Substitutions in a nanobody against a Sporomusa response regulatory domain

The target is a response regulatory domain-containing protein from Sporomusa.

Target sequence: MNILLVDDDAGSLLGMKFAIEMMGYTCDDCLSPLEAIEKYFPERHDVAVIDYQMPGLNGFEVLQKMRIKNPALKAIIISGCINIKAETEGQPYILLKKPLGDDFFQALKEIEISSMQAGTTLRENVE

Starting nanobody, numbered sequentially along the chain: QVQLQESGGGLVQAGGSLRLSCAASGNDFRILGGGWYRQAPGKERELVAGILSDGFTNYADSVKGRFTISRDNAKNTVYLQMNSLKPEDTAVYYCAVLAGLPSGSSRMYAYWGQGTQVTVSS

Predicted structure:
């Protein structure tokens, strides 16, 4: 499983990258929304992990642009805010609230398992 | 801030063993995972072994069956037991610790050790 990871905080980006690699997955990391949109490649990236609060575009806007290339792109959005509204037109994603911990590992394992079970749809986690 | 103390490297004959230790210290942190990367001259850094807070372990294919990663939560220490060492295991080994901090961003951060040389002579 190859993850595209997007966070404008370099320390957090490196930390999440280490977590992904320690789980045995591969990861491409991006420090900006623009880099992420340019780097995203449907044949390479199975999952996007995107920090919500970034300069320029927020995590949902980045996901929206990636989903132009692949409408079925599976995504995790990471946020410290609980007031995030659905901006994906009902398309599913996993929302993880900061601080991150074992829930980050579990979310990635659940995506991997569900992709082995063809036809599984991720639940929408918009509140 | 988390600080790491690495130990256990050195020179060993092929077929020998070494045990690396990585002790984390600091104020108000929680270890979420730990592991080792290695870098040989002229090569890219690679993950050797990792262990997560839930006990999940992962190993590079080149070390499976020879290396064992473990942790001691009471000492905030991660260990790498390296058995049946080969000359191709020669590299600088870097401890990495994944920590959550209670203050500030509440984000997940990685901390690096300074690196310890492992040299396996044939």
């Amino acid at each position: 499983m190859n993850i595209l990871l997007v966070d404008d905080d370099a320390g957090s980006l490196l930390g999440m990258k280490f977590a992904i690699e320690m789980m045995g997955y591969t990861c491409d990391d991006c420090l900006s929304p623009l880099e992420a949109i340019e780097k995203y490649f449907p044949e390479r990236h199975d999952v996007a992990v995107i920090d919500y609060q970034m300069p320029g575009l927020n995590g949902f806007e980045v996901l929206q642009k990636m989903r132009i290339k692949n409408p079925a792109l599976k995504a995790i959005i990471i946020s410290g805010c609980i007031n995030i509204k659905a901006e994906t037109e009902g398309q599913p994603y996993i929302l993880l609230k900061k601080p991150l911990g074992d829930d980050f590992f579990q979310a990635l394992k659940e995506i991997e398992i569900s992709s082995m079970q063809a036809g599984t749809t991720l639940r929408e986690n918009v509140e | 801030q988390v600080q790491l103390q690495e130990s256990g490297g050195g020179l060993v004959q092929a077929g020998g063993s070494l045990r690396l230790s990585c002790a984390a210290s600091g104020n108000d942190f929680r270890i979420l995972g730990g592991g080792w990367y290695r870098q040989a001259p002229g090569k890219e850094r690679e993950l050797v072994a990792g262990i997560l807070s839930d006990g999940f372990t992962n190993y590079a294919d080149s070390v499976k069956g020879r290396f064992t990663i473990s942790r001691d939560n009471a000492k905030n220490t991660v260990y790498l037991q390296m058995n049946s060492l080969k000359p191709e295991d020669t590299a600088v080994y870097y401890c990495a610790v994944l920590a959550g901090l209670p203050s500030g961003s509440s984000r997940m951060y990685a901390y690096w050790g300074q690196g310890t040389q492992v040299t396996v002579s044939s």

All structures and binding outcomes here are computed, not measured.

The first mutant is L32F/G34R/S53R/F56K. Binder L32 (CDR1) rests on target G101, G34 grazes target M22, S53 (CDR2) hydrogen-bonds to target D102, and F56 lies against target M23. Together, the substitutions appear binding-neutral in the prediction. F32 reaches target F105 and R53 forms a salt bridge with target D102, but K56 sits near the like-charged target K109, which loses its salt bridge to binder D54. Gains and losses may cancel, and the starting sequence remains the working design.

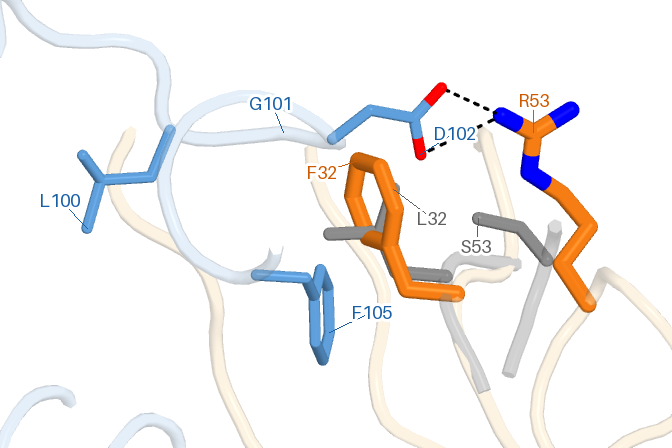
L32F and S53R beside target L100, G101, D102 and F105, with old side chains gray, new ones orange and target residues blue. These views use one predicted model apiece and draw its polar contacts as dashes; the discussion ignores those that don't recur across predictions.

L32Y alone changes the leucine on target G101. It leaves the binder's predicted hold about as it was. Tyrosine keeps that contact and hydrogen-bonds to the backbone of target L100, while binder M108 loses target G15. The ring fits without clear benefit and is not kept.

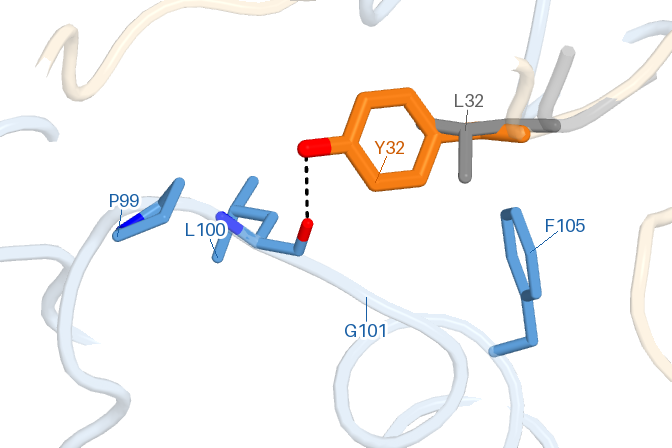
L32Y with target P99, L100, G101 and F105.

S106E replaces a CDR3 serine that touches target P99. The substitution neither helps nor hurts computed binding. Glutamate touches the same proline and finds no partner for its charge, so serine stays.

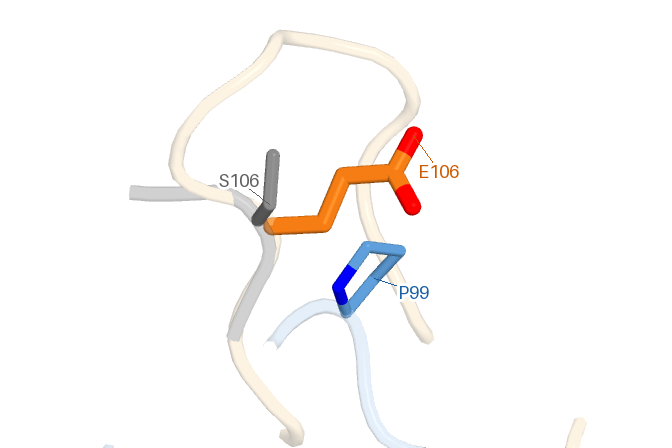
S106E with target P99.

G33L adds a side chain to a CDR1 glycine that skims target M22. The working design is predicted to be by far the better binder. The mutant cannot be placed reliably on the target, perhaps because this position lacks room or needs glycine's backbone freedom.

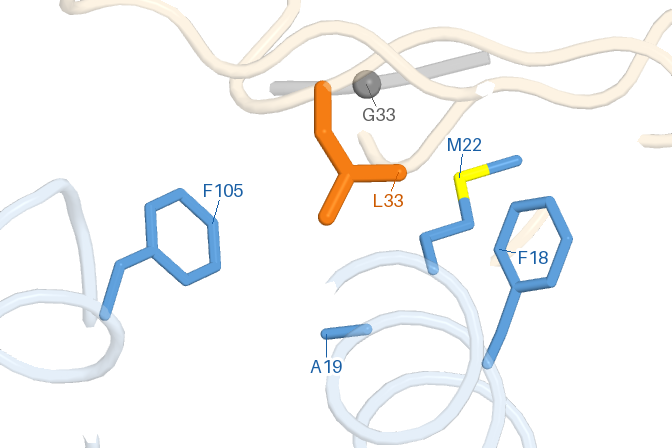
G33L with target F18, A19, M22 and F105.

A110P alters a CDR3 alanine lying on target L14 and F18. Predicted binding after the substitution is stronger. Proline keeps both contacts; elsewhere binder N58 gains a hydrogen bond to the backbone of target M22, while binder Y37 loses one to target E21. Proline may stiffen the loop while offering a nonpolar ring to a nonpolar patch. A110P enters the working design.

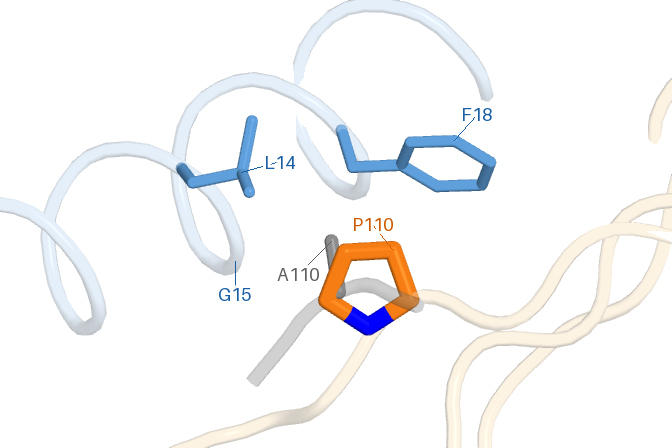
A110P with target L14, G15 and F18.

R30F/D54Q/N58M/L98F spans all three CDRs. Binder R30 and D54 form salt bridges with target D102 and K109, respectively, N58 contacts target M22 and M23, and L98 sits on target G15, F18 and A19. As a set, these appear to disfavor modelled binding strongly. No dependable pose emerges, and the mutant is dropped. Lost charge pairs or crowding at position 98 could be responsible, but the effects cannot be separated.

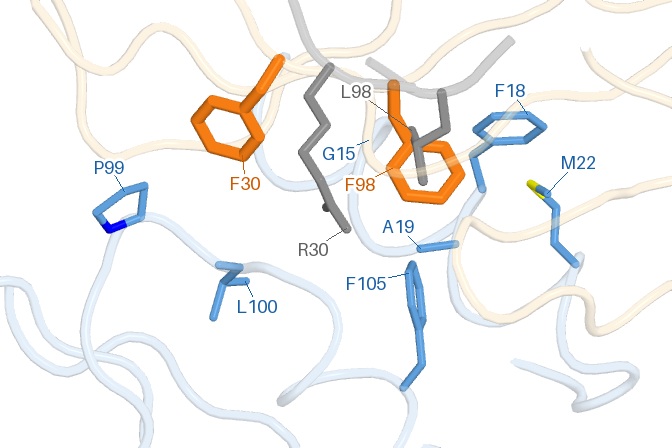
L98F and R30F with target G15, F18, A19, M22, P99, L100 and F105.

R107N removes a CDR3 arginine that pairs with target D9 and touches target G11. It leaves the predicted hold tighter. Asparagine settles against target P99 instead. An exposed salt bridge can be worth little, given the cost of shedding water and immobilizing a long side chain, and a compact polar residue may suit this target loop better. R107N is carried forward.

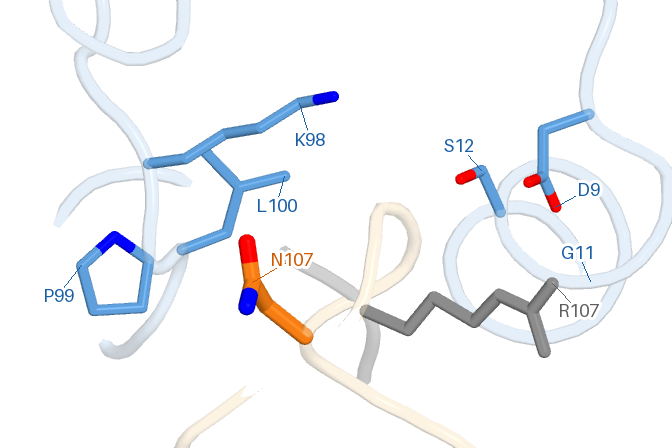
R107N with target D9, G11, S12, K98, P99 and L100.

L32F/G34S/L52I/M108F comes next. Binder L32 touches target G101, G34 grazes target M22, L52 (CDR2) covers target M22, M23 and F105, and M108 (CDR3) lies among target G15, M16, L100 and F104. The combination helps computed binding. F32, S34 and I52 keep their predecessors' partners, while F108 gives up target M16 and adds target A19, G101 and F105. The ring plausibly fills this hydrophobic hollow better, although the mutant does not isolate its effect. All four join the working design.

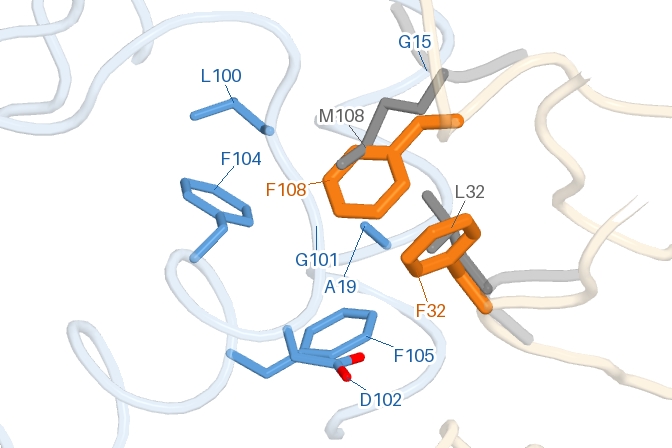
M108F and L32F with target G15, A19, L100, G101, D102, F104 and F105.

G100R changes a CDR3 glycine with no lasting target contact. The mutant is predicted to roughly match the working design. Arginine reaches target P99 and hydrogen-bonds to the backbone of target L100, but binder Y37 and L47 lose interactions with target E21. This looks like an even trade, and glycine stays.

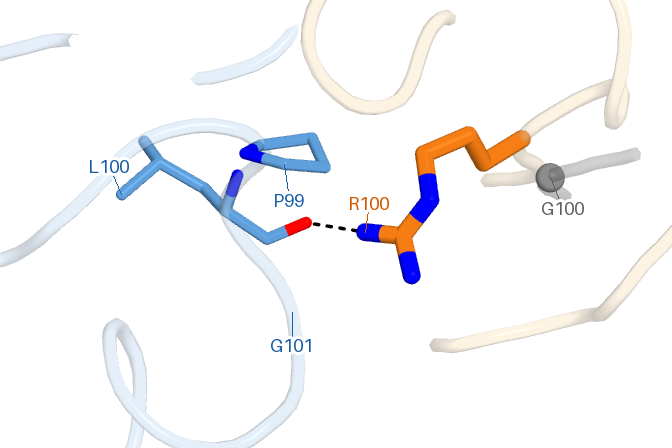
G100R with target P99, L100 and G101.

S106G trims a serine that now only brushes target P99. Expected binding afterward is about the same. Glycine makes no consistent contact, which, together with the glutamate result, suggests a tolerant, peripheral position. The working design is unchanged.

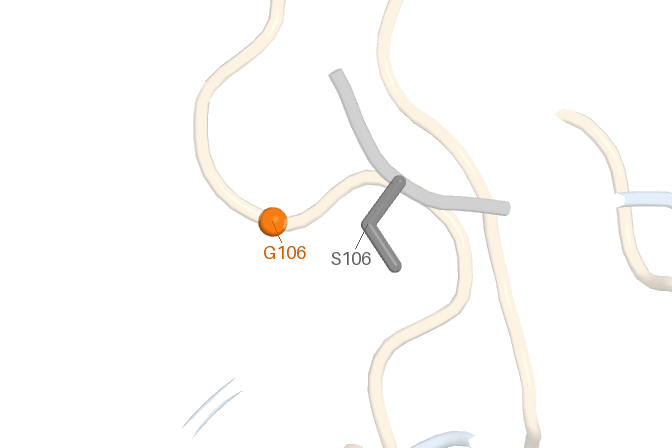
S106G, with the old binder laid onto the new pose and no target residue close enough to draw.

Y109K replaces a CDR3 tyrosine that has no stable target partner in the working design. Taken on its own, it appears binding-neutral in the model. Lysine only skims target G15, so neither side chain seems to contribute much, and tyrosine is retained.

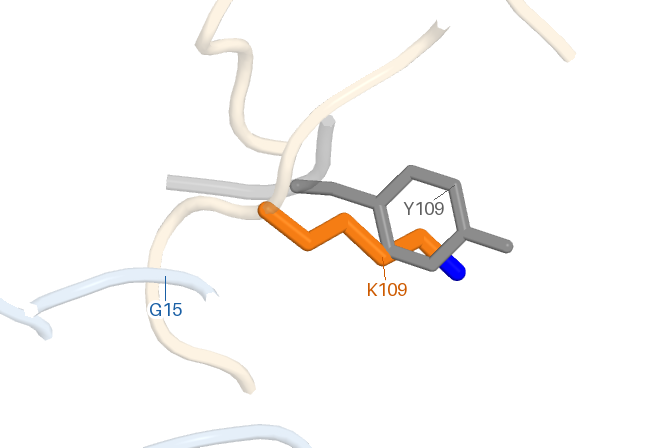
Y109K with target G15.

F32L restores the original leucine where phenylalanine rests on target G101. It leaves the predicted hold looser. Leucine touches target G101 and F105, but binder F108 loses target F105. The ring at position 32 may support the packing of F108, which would fit its lack of clear benefit in the earlier mutants with M108. F32 stays.

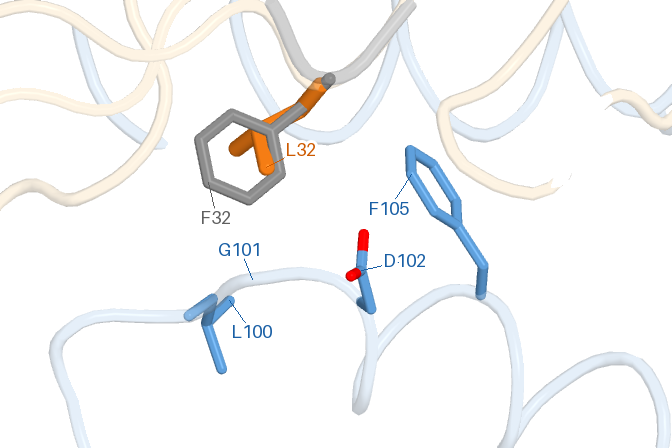
F32L with target L100, G101, D102 and F105.

In G33R/G50S/N58Q/F108Y, binder G33 and G50 (CDR2) start out grazing target M22, N58 touches target M23 and G24, and F108 fills the hollow by target L100 and F104. The set hurts computed binding badly. It yields no trustworthy pose and is discarded. G33R echoes the trouble with G33L, and a hydroxyl at position 108 may suit nonpolar surroundings poorly, but no single cause is established.

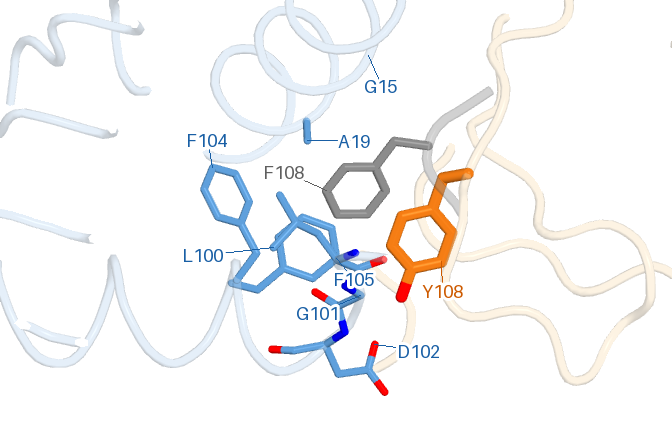
F108Y, laid onto the earlier design's pose, with target G15, A19, L100, G101, D102, F104 and F105.

N107L replaces an asparagine that touches target P99 and now also hydrogen-bonds to the backbone of target L100. The working design remains the better predicted binder. Leucine contacts target S12, K98 and L100, but its side chain cannot hydrogen-bond, and binder F108 again loses target F105. The small amide probably helps seat CDR3.

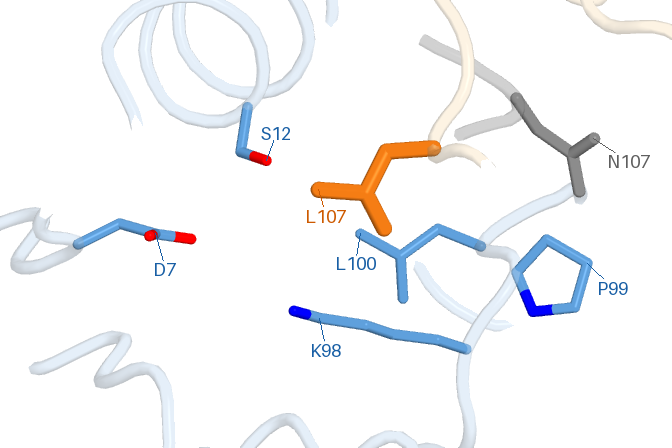
N107L with target D7, S12, K98, P99 and L100.

F32L/S53G/L98V/N107S shrinks four side chains. Binder F32 rests on target G101, S53 and N107 hydrogen-bond to target D102 and L100, respectively, and L98 covers target F18, A19 and M22. Predicted binding afterward is much weaker. V98 keeps its partners, but G53 loses the hydrogen bond, S107 bonds to target S12 instead, and binder D54 loses its salt bridge to target K109. These losses may compound the cost already seen for F32L, and the set is rejected.

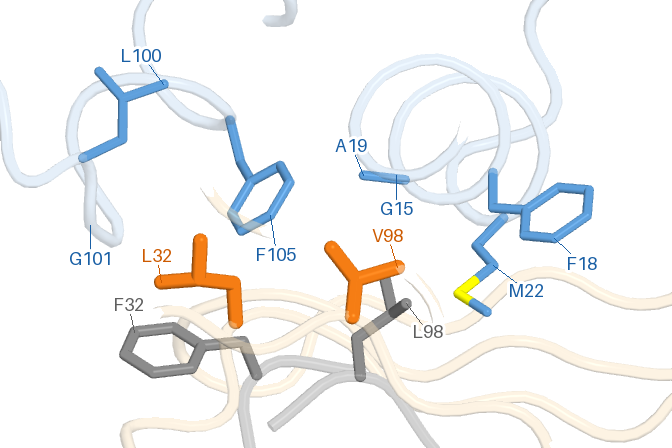
L98V and F32L with target G15, F18, A19, M22, L100, G101 and F105.

D28E lengthens a CDR1 aspartate that makes no regular contact with the target. By itself, it appears neutral for modelled binding. Glutamate keeps the charge and likewise finds no partner, so aspartate stays.

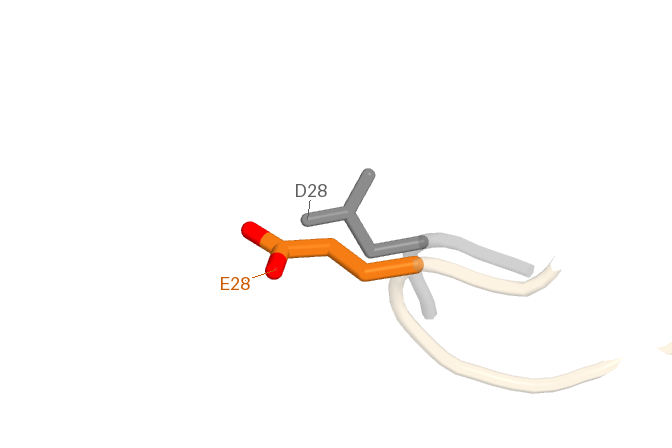
D28E, with no target residue close enough to draw.

G50Y puts a large ring on a glycine that skims target M22. It leaves the predicted hold far looser. Tyrosine presses on target M22 and M23 and hydrogen-bonds to the latter's backbone, but binder Y37 and L47 lose interactions with target E21, and binder F56 loses target M23. The added bulk probably displaces its neighbors, so glycine stays.

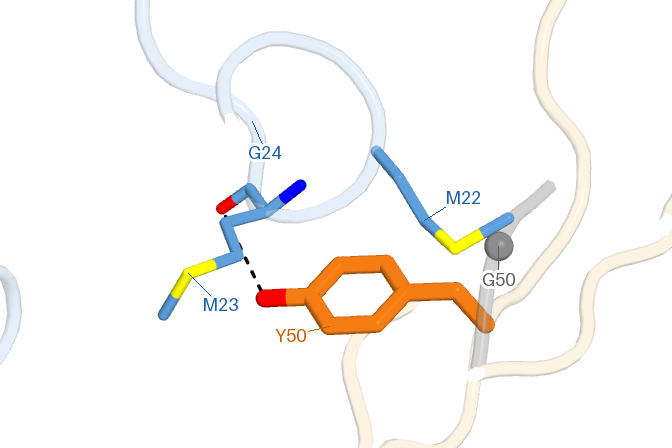
G50Y with target M22, M23 and G24.

The best design overall carries L32F/G34S/L52I/R107N/M108F/A110P. It has a confidently modelled interface and is predicted to bind far better than the starting nanobody.

Final sequence: QVQLQESGGGLVQAGGSLRLSCAASGNDFRIFGSGWYRQAPGKERELVAGIISDGFTNYADSVKGRFTISRDNAKNTVYLQMNSLKPEDTAVYYCAVLAGLPSGSSNFYPYWGQGTQVTVSS

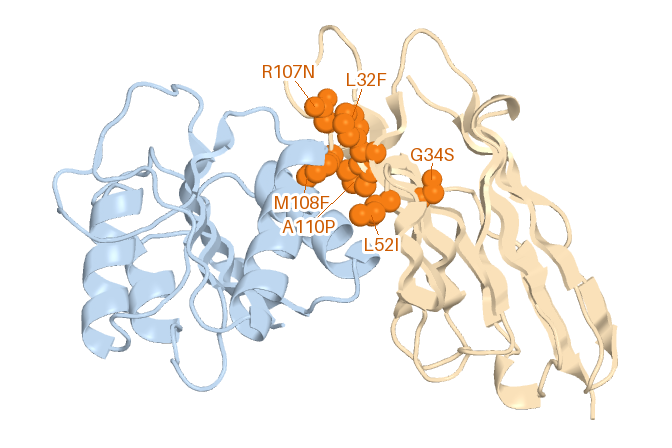
The whole final complex, with the target pale blue, the binder pale orange and side chains that differ from the start as orange spheres.

The predictions favor a binder that covers the target's hydrophobic helical surface closely. Binder F108 occupies the hollow formed by target G15, A19, L100, F104 and F105, with aromatic F32 nearby on target G101. Binder P110, L98 and framework W112 surround target F18, and I52 covers target M22, M23 and F105. Around this core, the favored design has a small amide at position 107 for the backbone of target L100, binder R30 and S53 for target D102, binder D54 for target K109, and binder Y37 for target E21, though only position 107 among these is tested alone.

The predictions disfavor bulky replacements for binder G33 and G50, leucine or arginine at position 107, and leucine at position 32 in the final setting. The substitutions tried at binder positions 28, 100, 106 and 109 make little computed difference. New contacts appear to help only when the surrounding interface can accommodate them.